# Fitting a Nanobody Loop to a Greasy, Arginine-Rimmed Surface

How can one loop satisfy a surface that is oily in the middle and positively charged around the edge? Hydrophobic side chains suit the middle but gain little from the charges, while acidic side chains suit the arginines but pay a price if buried in the oil. This site, on a FeoA family protein from *Dethiosulfovibrio*, poses that problem. The binder is a nanobody, a single antibody domain that reaches its target mostly through its third loop, CDR3.

All gains, losses and ties described here were computed, not measured, as were the structures. Whether any of these designs really binds is unknown.

Target sequence: MQNSRSMSICPSGTKGLVLVIDGGNCMRNRLADMGVFPGALVEVLRNEGGPVLLKVGSGRLALGRQMAERIMIA

Starting nanobody sequence: QVQLVESGGGLVQAGGSLKVSCAASGRTVSSYTMAWFRQAPGKEREFVSGINRDGSTFYADSVKGRFTISRDNTKNTVSLQMDSLKPEDTAVYYCAATTIRALGPLPARDFDYWGQGTQVTVSS

Modelled complex:
């Protein structure tokens, strides 16, 4: 049984692997271009009600809450 | 690291157009997410428009369809074409840069480098 949760509820400091992205091909392709795809390691840097700020590889990516809701993290 | 200087502000009648520009030095604009913010007296800076490193653009709802952000890597500039201007667009317009990539508006606190601003005044 995987322990997974939506990125939108992950607090700052959460490090985990992306398991599933619940969206269409356009959304998944845009996220993949930015390093967010199943199996990618991400760290939540800020999640305080506004955009979720992630560390992805050596870069940072800001996602709106609706998009973050669709990304499941282990 | 990067220095930003805005220009092109001025006085324009409601319904008119104006283009503001942001010249960068020290680093290339293509290394950053570049954005325009604006601030009216007594109000917080608000996001207007941005352009990611890959050239994708994003806008605040209040300016969609009226404003167009563009980037010129050869001149190392970012510009904002503002059409159908309204008195409520009156503000100091700031150019800003961040290394954060975004798929929508970002708050001002996410931007590390700022210009001095250029005044845009829209008269009724």
């Amino acid at each position: 049984m995987q322990n997974s949760r939506s990125m939108s509820i992950c607090p700052s400091g959460t490090k985990g692997l992306v398991l599933v992205i619940d969206g269409g091909n356009c959304m998944r392709n845009r996220l993949a271009d930015m390093g967010v795809f199943p199996g990618a390691l991400v760290e939540v840097l800020r999640n305080e009600g506004g955009p979720v700020l992630l560390k992805v590889g050596s870069g940072r990516l800001a996602l709106g809450r609706q998009m973050a809701e669709r990304i499941m993290i282990a | 690291q990067v220095q930003l200087v805005e220009s092109g502000g001025g006085l324009v009648q409601a319904g008119g157009s104006l283009k503001v520009s942001c010249a960068a030095s020290g680093r290339t604009v293509s290394s950053y997410t570049m954005a325009w913010f604006r601030q009216a007296p007594g109000k917080e800076r608000e996001f207007v428009s941005g352009i990611n490193r890959d050239g994708s653009t994003f806008y605040a709802d209040s300016v969609k369809g009226r404003f167009t952000i563009s980037r010129d890597n050869t001149k190392n500039t970012v510009s904002l074409q503002m059409d159908s201007l309204k008195p409520e667009d009156t503000a100091v317009y700031y150019c800003a840069a961040t290394t954060i990539r975004a798929l929508g508006p970002l708050p001002a606190r996410d931007f590390d480098y700022w210009g001095q601003g250029t005044q845009v005044t829209v008269s009724s």

Residues are numbered sequentially along each chain shown. On the target, Leu31, Met34, Leu53, Leu61, Ala62, Leu63 and Met67 supply the greasy surface, and Arg30, Arg46 and Arg60 the positive charge. In the starting model, the binder's Ile100 and Leu103 covered hydrophobic residues, Asp110 and Asp112 formed salt bridges with Arg46 and Arg60, and Arg101 made backbone hydrogen bonds with Arg60 and Ala62. Each round below altered one or two binder residues and compared the result with the baseline, the best design so far.

## Round 1: A102F and P107D

The first round combined two CDR3 substitutions, A102F and P107D. The pair ranked better than the starting design and became the baseline. Ala102 had made only slight contact with the target's Leu61 and Ala62; Phe102 lay firmly against Ala62. Pro107 had grazed Arg46 and Pro51, whereas Asp107 held no lasting contact. Nearby, Leu103 gained a backbone hydrogen bond with Gly64. The larger aromatic surface at 102 may have helped, but the two changes were not tested apart.

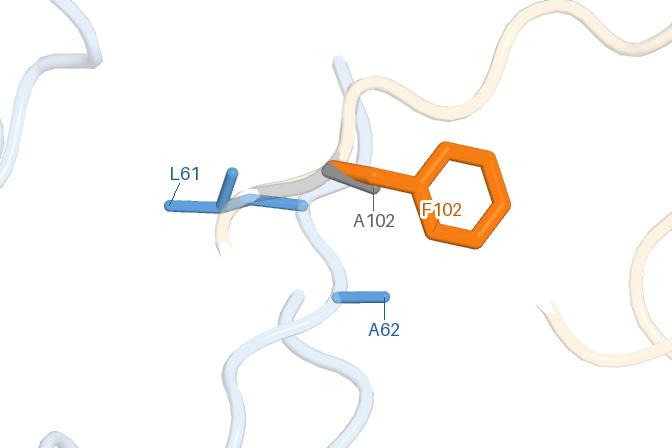
A102F beside the target's Leu61 and Ala62, with the old side chain in gray, the new one in orange and the target's residues in blue. These views use one predicted model apiece and draw its polar contacts as dashes; the description keeps to bonds found in a majority of the models.

## Round 2: L103E and R109T

Next, L103E was paired with R109T. The double variant scored far below the baseline, which was kept. In the baseline, Leu103 nestled among the target's Arg30, Leu31, Met34, Leu61, Leu63 and Met67, and its backbone bonded with Ala62 and Gly64. Arg109 sat near the like-charged Arg46 but formed a salt bridge with Glu48. The variant's binding arrangement could not be modelled reliably, so its new contacts are unknown. Glutamate's charge probably suited the greasy pocket poorly, though the share owed to R109T is unresolved.

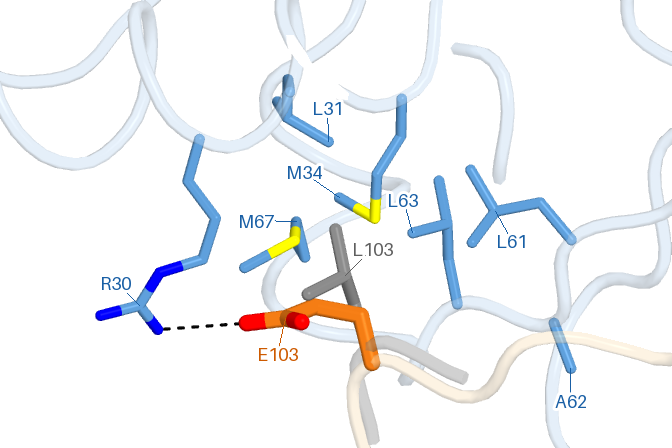
L103E among the target's Arg30, Leu31, Met34, Leu61, Ala62, Leu63 and Met67.

## Round 3: P105E and R109N

This round joined P105E to R109N. The predicted effect was strongly negative, and the baseline stood. At 105, proline and glutamate alike made only light contact with the target's Pro51 and Gly64. At 109, the arginine's salt bridge with Glu48 vanished, and asparagine found no lasting contact of its own. Since asparagine is uncharged, the lost charge pairing is a plausible contributor, but P105E cannot be cleared of blame.

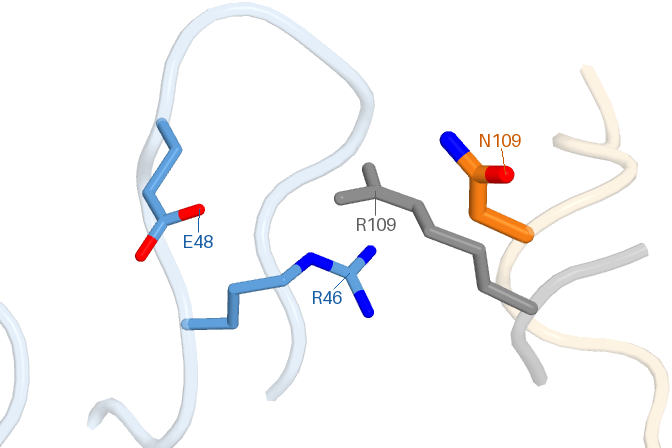
R109N near the target's Arg46 and Glu48.

## Round 4: T99Q and L103I

Here T99Q accompanied L103I. The pair came out behind in the prediction, by a plain rather than a large margin, and was not carried forward. Thr99 had hydrogen-bonded to the target's Arg60; Gln99 made no stable contact. Ile103 kept the backbone bonds with Ala62 and Gly64 and still touched Arg30, Met34 and Leu63, but lost Leu31, Leu61 and Met67. Phe102 also came away from Ala62. Isoleucine is as greasy as leucine but branches differently, so shape may have mattered; the loss at Thr99 is an equally open explanation.

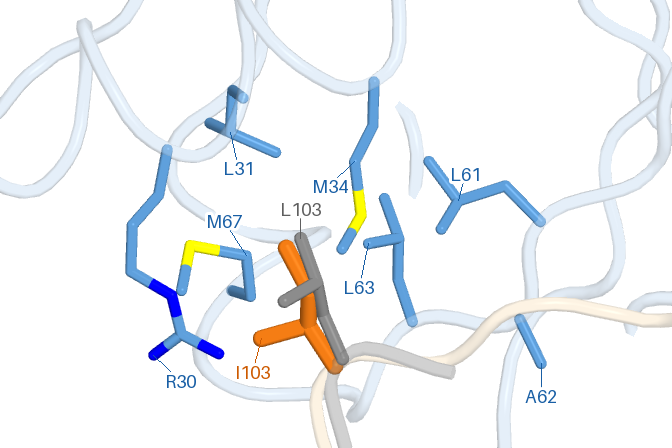
L103I among the target's Arg30, Leu31, Met34, Leu61, Ala62, Leu63 and Met67.

## Round 5: I100M and R101K

Two neighbors changed together: I100M and R101K. The combination was predicted to be highly deleterious, leaving the baseline unchanged. Ile100 had covered the target's Leu53, Arg60, Leu61 and Ala62. Arg101 had rested against Met34, used its side chain to hydrogen-bond to that residue's backbone, and bonded through its own backbone with Arg60 and Ala62. No trustworthy placement emerged for the variant. Lysine keeps arginine's positive charge but has fewer hydrogen-bonding groups, which may have counted against it; I100M could equally have been at fault.

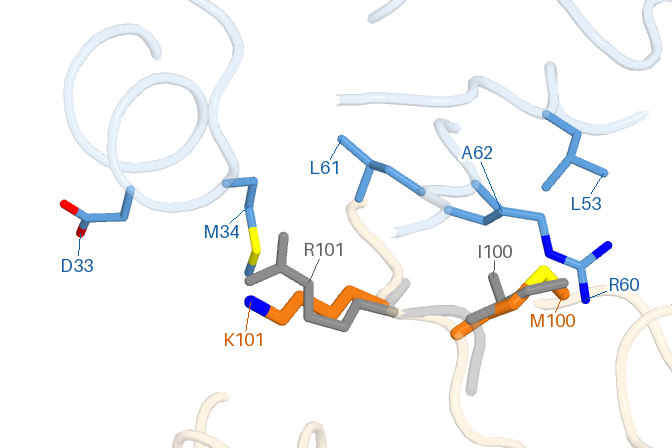
I100M and R101K near the target's Asp33, Met34, Leu53, Arg60, Leu61 and Ala62.

## Round 6: D110Y

D110Y was tested alone. It ranked better and became the new baseline. Asp110 had held a salt bridge with the target's Arg46. Tyr110 gave that up but spread over Arg46, Pro51, Leu53 and Ala62, and its side chain hydrogen-bonded to the backbone of Pro51. Asp107 now also rested against Pro51, while Arg109 lost its salt bridge with Glu48. The likely reason for the gain is that a broad aromatic side chain with a polar hydroxyl could serve this mixed surface better than a small acid.

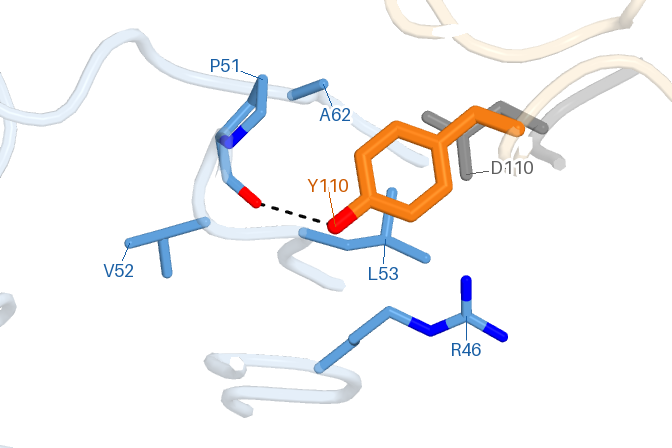
D110Y near the target's Arg46, Pro51, Val52, Leu53 and Ala62.

## Round 7: I100F and F102L

The following round paired I100F with F102L. It scored far below the baseline, which was retained. Ile100 had covered Leu53, Arg60, Leu61 and Ala62 on the target, and Phe102 had lain against Ala62. The model could not place the variant dependably, so the fate of those contacts is uncertain. Phenylalanine is bulkier than isoleucine and may have been too large for position 100, but the simultaneous change at 102 leaves this unproven.

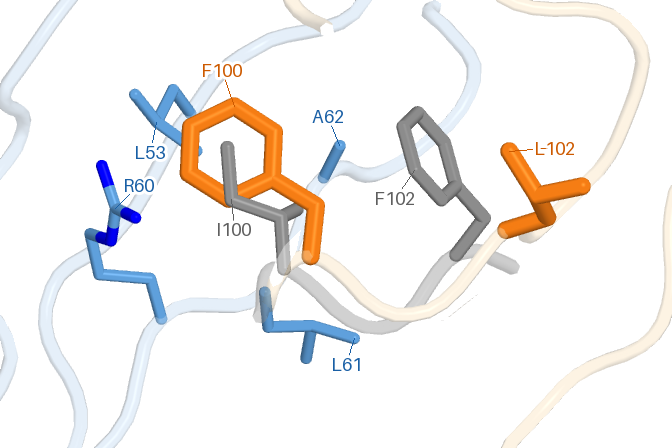
I100F and F102L, laid onto the earlier design's pose, near the target's Leu53, Arg60, Leu61 and Ala62.

## Round 8: Y110M

Y110M was another single substitution. It ranked far worse, and tyrosine stayed. Met110 still touched the target's Pro51 and Ala62, but contact with Arg46 and Leu53 disappeared, as did the side-chain hydrogen bond to the backbone of Pro51. Asp107 also lost its contact with Pro51. Methionine is hydrophobic but has neither an aromatic ring nor a hydroxyl, a difference that fits the size of the predicted loss.

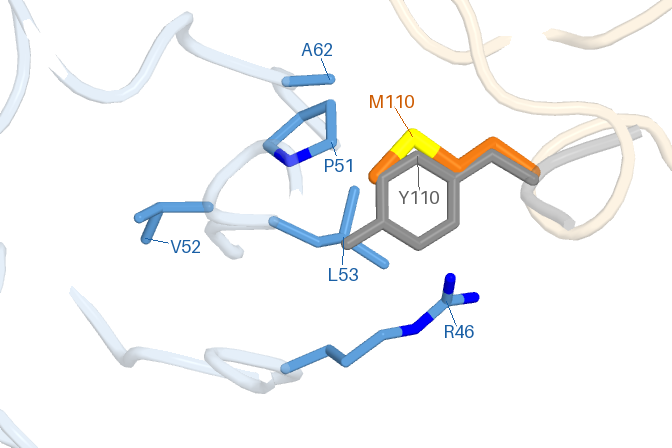
Y110M near the target's Arg46, Pro51, Val52, Leu53 and Ala62.

## Round 9: L103E and Y110Q

L103E returned, this time with Y110Q. The predicted effect was again strongly negative, and the baseline held. The pair replaced two well-connected residues: Leu103 in its hydrophobic pocket and Tyr110 across Arg46, Pro51, Leu53 and Ala62. No dependable pose was found for the double variant. Both replacements are more polar than the residues they displaced, a probable handicap against greasy neighbors, but their separate costs are unknown.

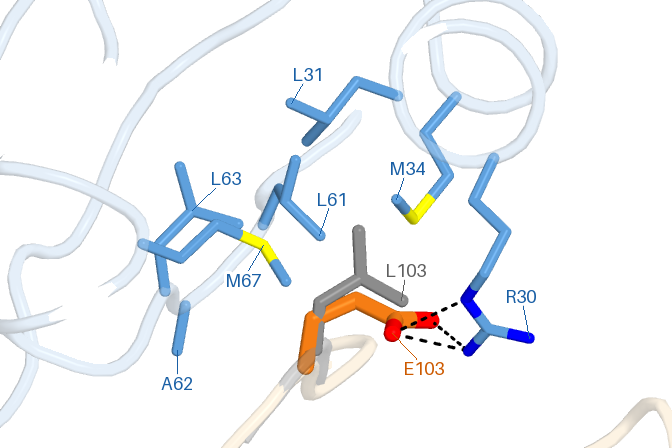
L103E among the target's Arg30, Leu31, Met34, Leu61, Ala62, Leu63 and Met67.

## Round 10: N52Q and I100V

This round reached outside CDR3, combining N52Q in CDR2 with I100V. The pair came out ahead in the prediction and became the baseline. Neither Asn52 nor Gln52 held a lasting contact with the target. Val100 touched the same four target residues as Ile100 had: Leu53, Arg60, Leu61 and Ala62. The contacts therefore do not explain the gain, nor do they show which substitution brought it.

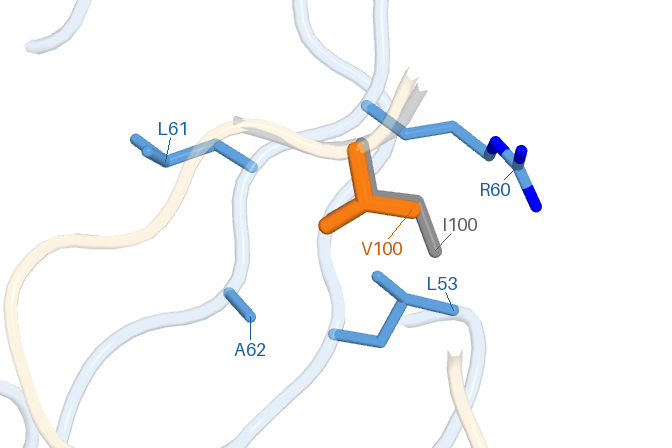
I100V near the target's Leu53, Arg60, Leu61 and Ala62.

## Round 11: R101P and R109D

R101P was combined with R109D. The result ranked far worse and was set aside. Pro101 touched the target's Met34, Arg60 and Leu61 and kept the backbone bond with Ala62, but lost the one with Arg60. At 109, the baseline arginine had lain along Arg46 and hydrogen-bonded through its side chain to the backbone of Gly49. Asp109 exchanged that bond for a salt bridge with Arg46. Proline has less capacity for backbone hydrogen bonding, which may have hurt; whatever the cause, the new charge pair did not rescue the design.

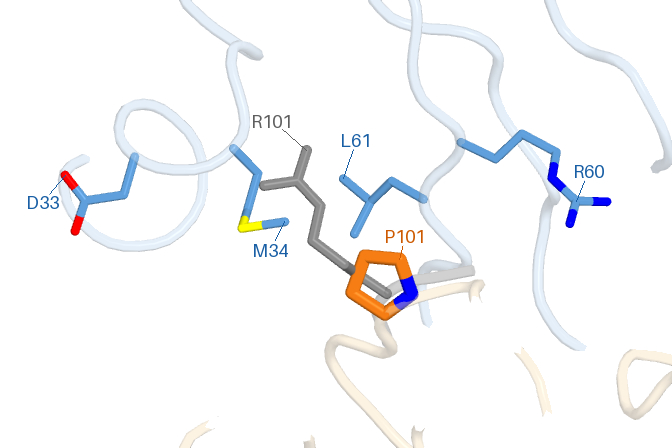
R101P near the target's Asp33, Met34, Arg60 and Leu61.

## Round 12: T98R and Y110Q

Y110Q reappeared, now alongside T98R. The pair was predicted to be strongly deleterious, so the baseline was unchanged. Thr98 had only brushed the target's Arg60, while Tyr110 had made its broad contacts and its hydrogen bond to the Pro51 backbone. The variant yielded no reliable arrangement. Bringing a second arginine near Arg60 risks charge repulsion, but Y110Q may have done as much harm or more.

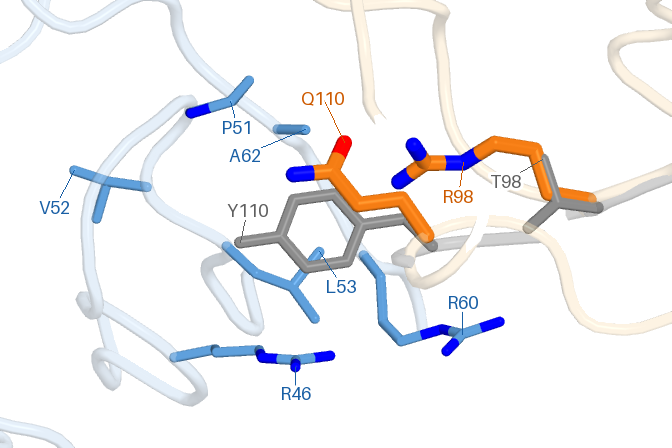
T98R and Y110Q, laid onto the earlier design's pose, near the target's Arg46, Pro51, Val52, Leu53, Arg60 and Ala62.

## Round 13: T98M and L103N

T98M was joined by L103N. The double variant scored far below the baseline and was not adopted. Thr98 had contributed just a slight touch on Arg60, whereas Leu103 had filled its pocket and bonded through its backbone with Ala62 and Gly64. The modelled placement was again too uncertain to interpret. Asparagine's polar side chain was probably a poor substitute for leucine among hydrophobic residues, although T98M was never separated from it.

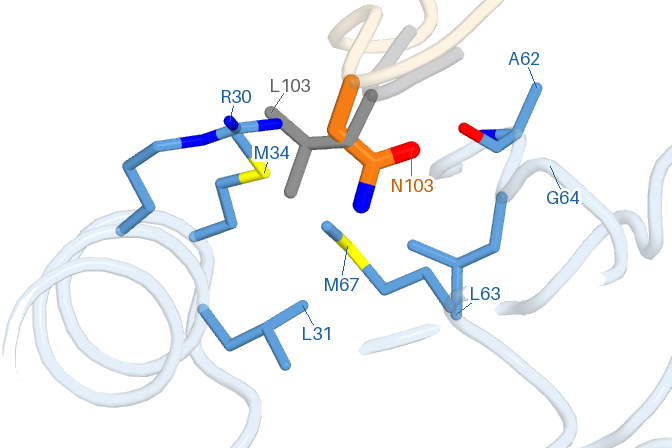
L103N among the target's Arg30, Leu31, Met34, Ala62, Leu63, Gly64 and Met67.

## Round 14: Y110L

Y110L was tried by itself. It ranked worse, by a plain but not a large margin, and tyrosine remained. Leu110 kept contact with the target's Arg46 and Leu53 but lost Pro51, Ala62 and the hydrogen bond to the Pro51 backbone. Leucine can supply greasy surface but cannot form that side-chain bond, which may account for part of the loss. The contacts do not show why leucine fell less far than methionine had, and the two were tested in different baselines.

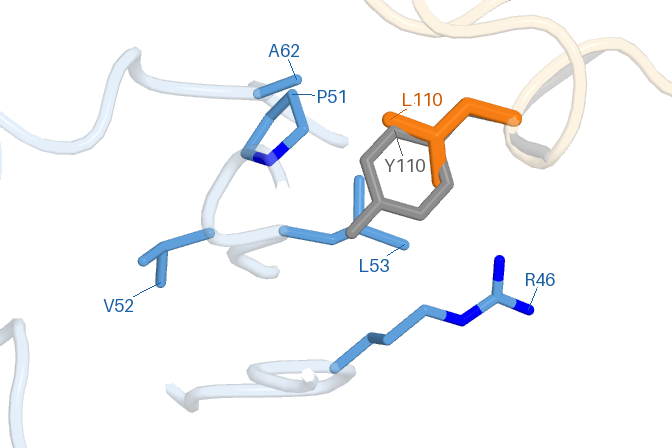
Y110L near the target's Arg46, Pro51, Val52, Leu53 and Ala62.

## Round 15: P105K and R109W

The next pair was P105K with R109W. Its predicted effect was strongly negative, and the baseline was kept. Pro105 had touched Pro51 and Gly64 lightly; Arg109 had lain against Arg46 and hydrogen-bonded to the backbone of Gly49. No confident arrangement was available for the variant. Tryptophan is much bulkier than arginine in its ring system and carries no charge, so it may have fitted poorly, but P105K shares the uncertainty.

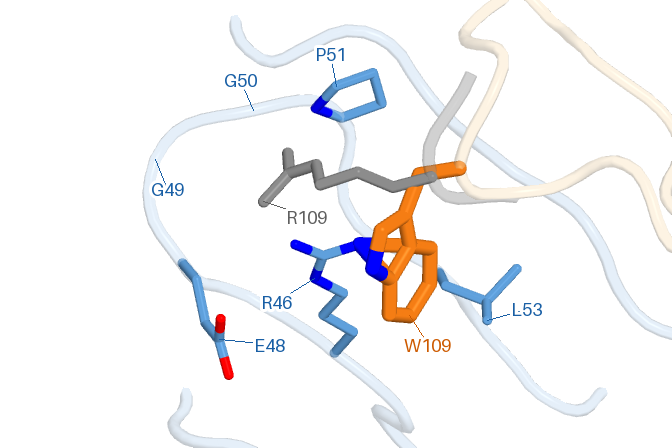
R109W near the target's Arg46, Glu48, Gly49, Gly50, Pro51 and Leu53.

## Round 16: L103W and Y110V

L103W and Y110V were introduced together. They ranked far worse than the baseline, which stood. Trp103 preserved the backbone bonds with Ala62 and Gly64 and reached Met27 on the target, along with Arg30, Leu31 and Met67, but lost Met34, Leu61 and Leu63. Val110 touched only Leu53. Tryptophan may have been too large for leucine's pocket, and valine too small to replace tyrosine; the pairing does not reveal which mattered more.

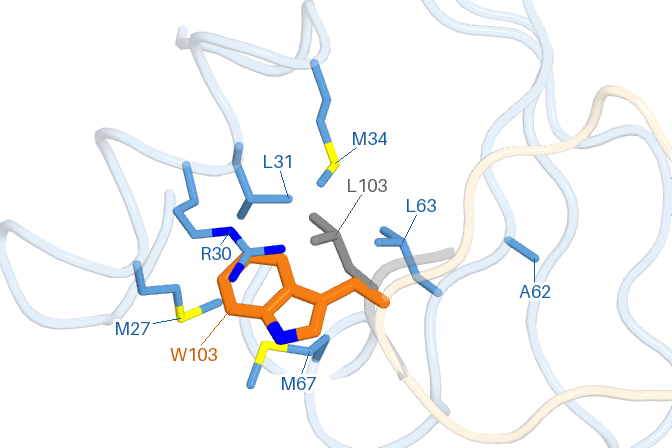
L103W among the target's Met27, Arg30, Leu31, Met34, Ala62, Leu63 and Met67.

## Round 17: L106F

L106F was a lone substitution in CDR3. It was predicted to be neutral, and the baseline was left as it was. Neither Leu106 nor Phe106 made a lasting contact with the target. That absence offers a simple reason for the result: extra aromatic surface can add little where it has nothing to meet.

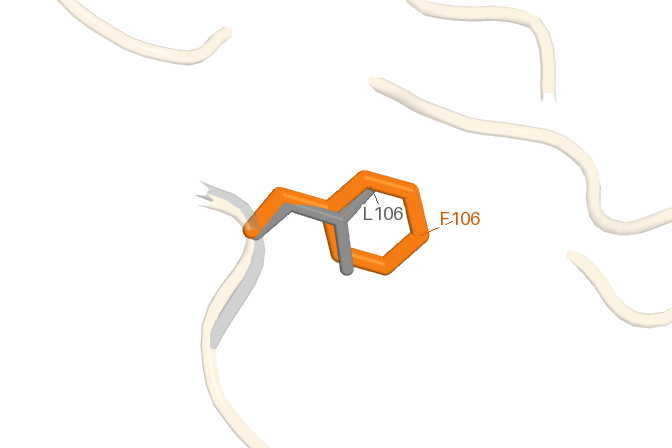
L106F, with no target residue close enough to be drawn.

## Round 18: L103S and D112N

L103S was paired with D112N. The variant scored far below the baseline and was rejected. Ser103 kept the backbone bonds with Ala62 and Gly64, but its side chain touched only Met34. Asn112 lost the salt bridge that Asp112 had formed with the target's Arg60, and Thr99 lost its hydrogen bond to the same arginine. A small polar residue in the pocket and a neutral one facing Arg60 are both plausible causes, and they remain entangled.

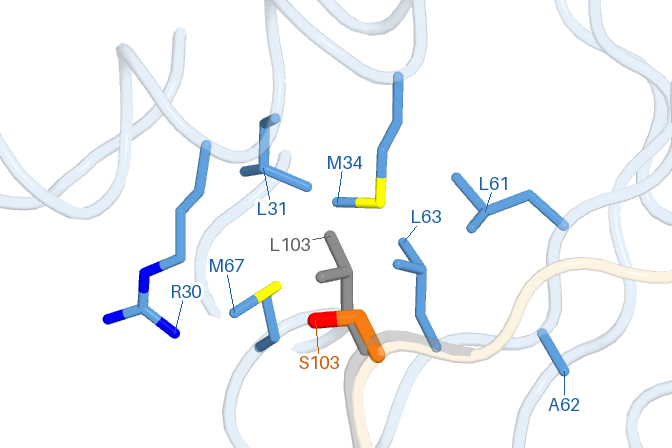
L103S among the target's Arg30, Leu31, Met34, Leu61, Ala62, Leu63 and Met67.

## The Final Design

The best design overall was the baseline set in round 10. It carries N52Q, I100V, A102F, P107D and D110Y, and it ranked far better than the starting nanobody in the prediction. Its modelled interface was confident.

Final nanobody sequence: QVQLVESGGGLVQAGGSLKVSCAASGRTVSSYTMAWFRQAPGKEREFVSGIQRDGSTFYADSVKGRFTISRDNTKNTVSLQMDSLKPEDTAVYYCAATTVRFLGPLDARYFDYWGQGTQVTVSS

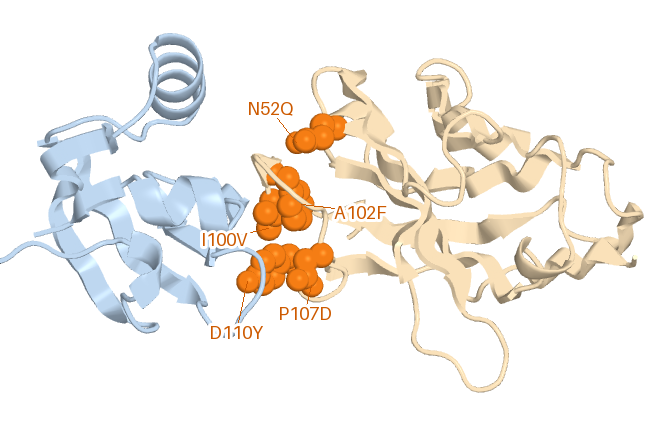
The whole final complex, with the target in pale blue, the binder in pale orange and the side chains that differ from the start as orange spheres.

## What This Target Wants from a Binder

The predictions favor a CDR3 that matches oil with oil and keeps its polar groups for the rim. The clearest evidence is at position 110. Tyrosine outranked aspartate, methionine and leucine in single substitutions, so an aromatic side chain that can also hydrogen-bond is the best-supported choice there.

Position 103 favors leucine in the pocket around Met34, Leu61 and Met67. Glutamate, isoleucine, asparagine, tryptophan and serine all appeared in variants that ranked worse. Keeping the backbone bonds was not enough in three of these, but each had a partner substitution, so the exact cost at 103 is unknown.

Position 100 appears to suit a branched aliphatic residue, valine or isoleucine; methionine and phenylalanine featured only in losing pairs. Phenylalanine at 102 is favored with similar caution. Arginine is the safer choice at 101 and 109, since every pair that replaced either one ranked far worse. Thr99 and Asp112 are worth keeping for their contacts with Arg60, though neither was tested alone.

What the predictions advise against is polar or charged side chains in the pocket at 103, and trading away tyrosine at 110. Position 106, which faces no target residue, offers little to gain: its one substitution was neutral.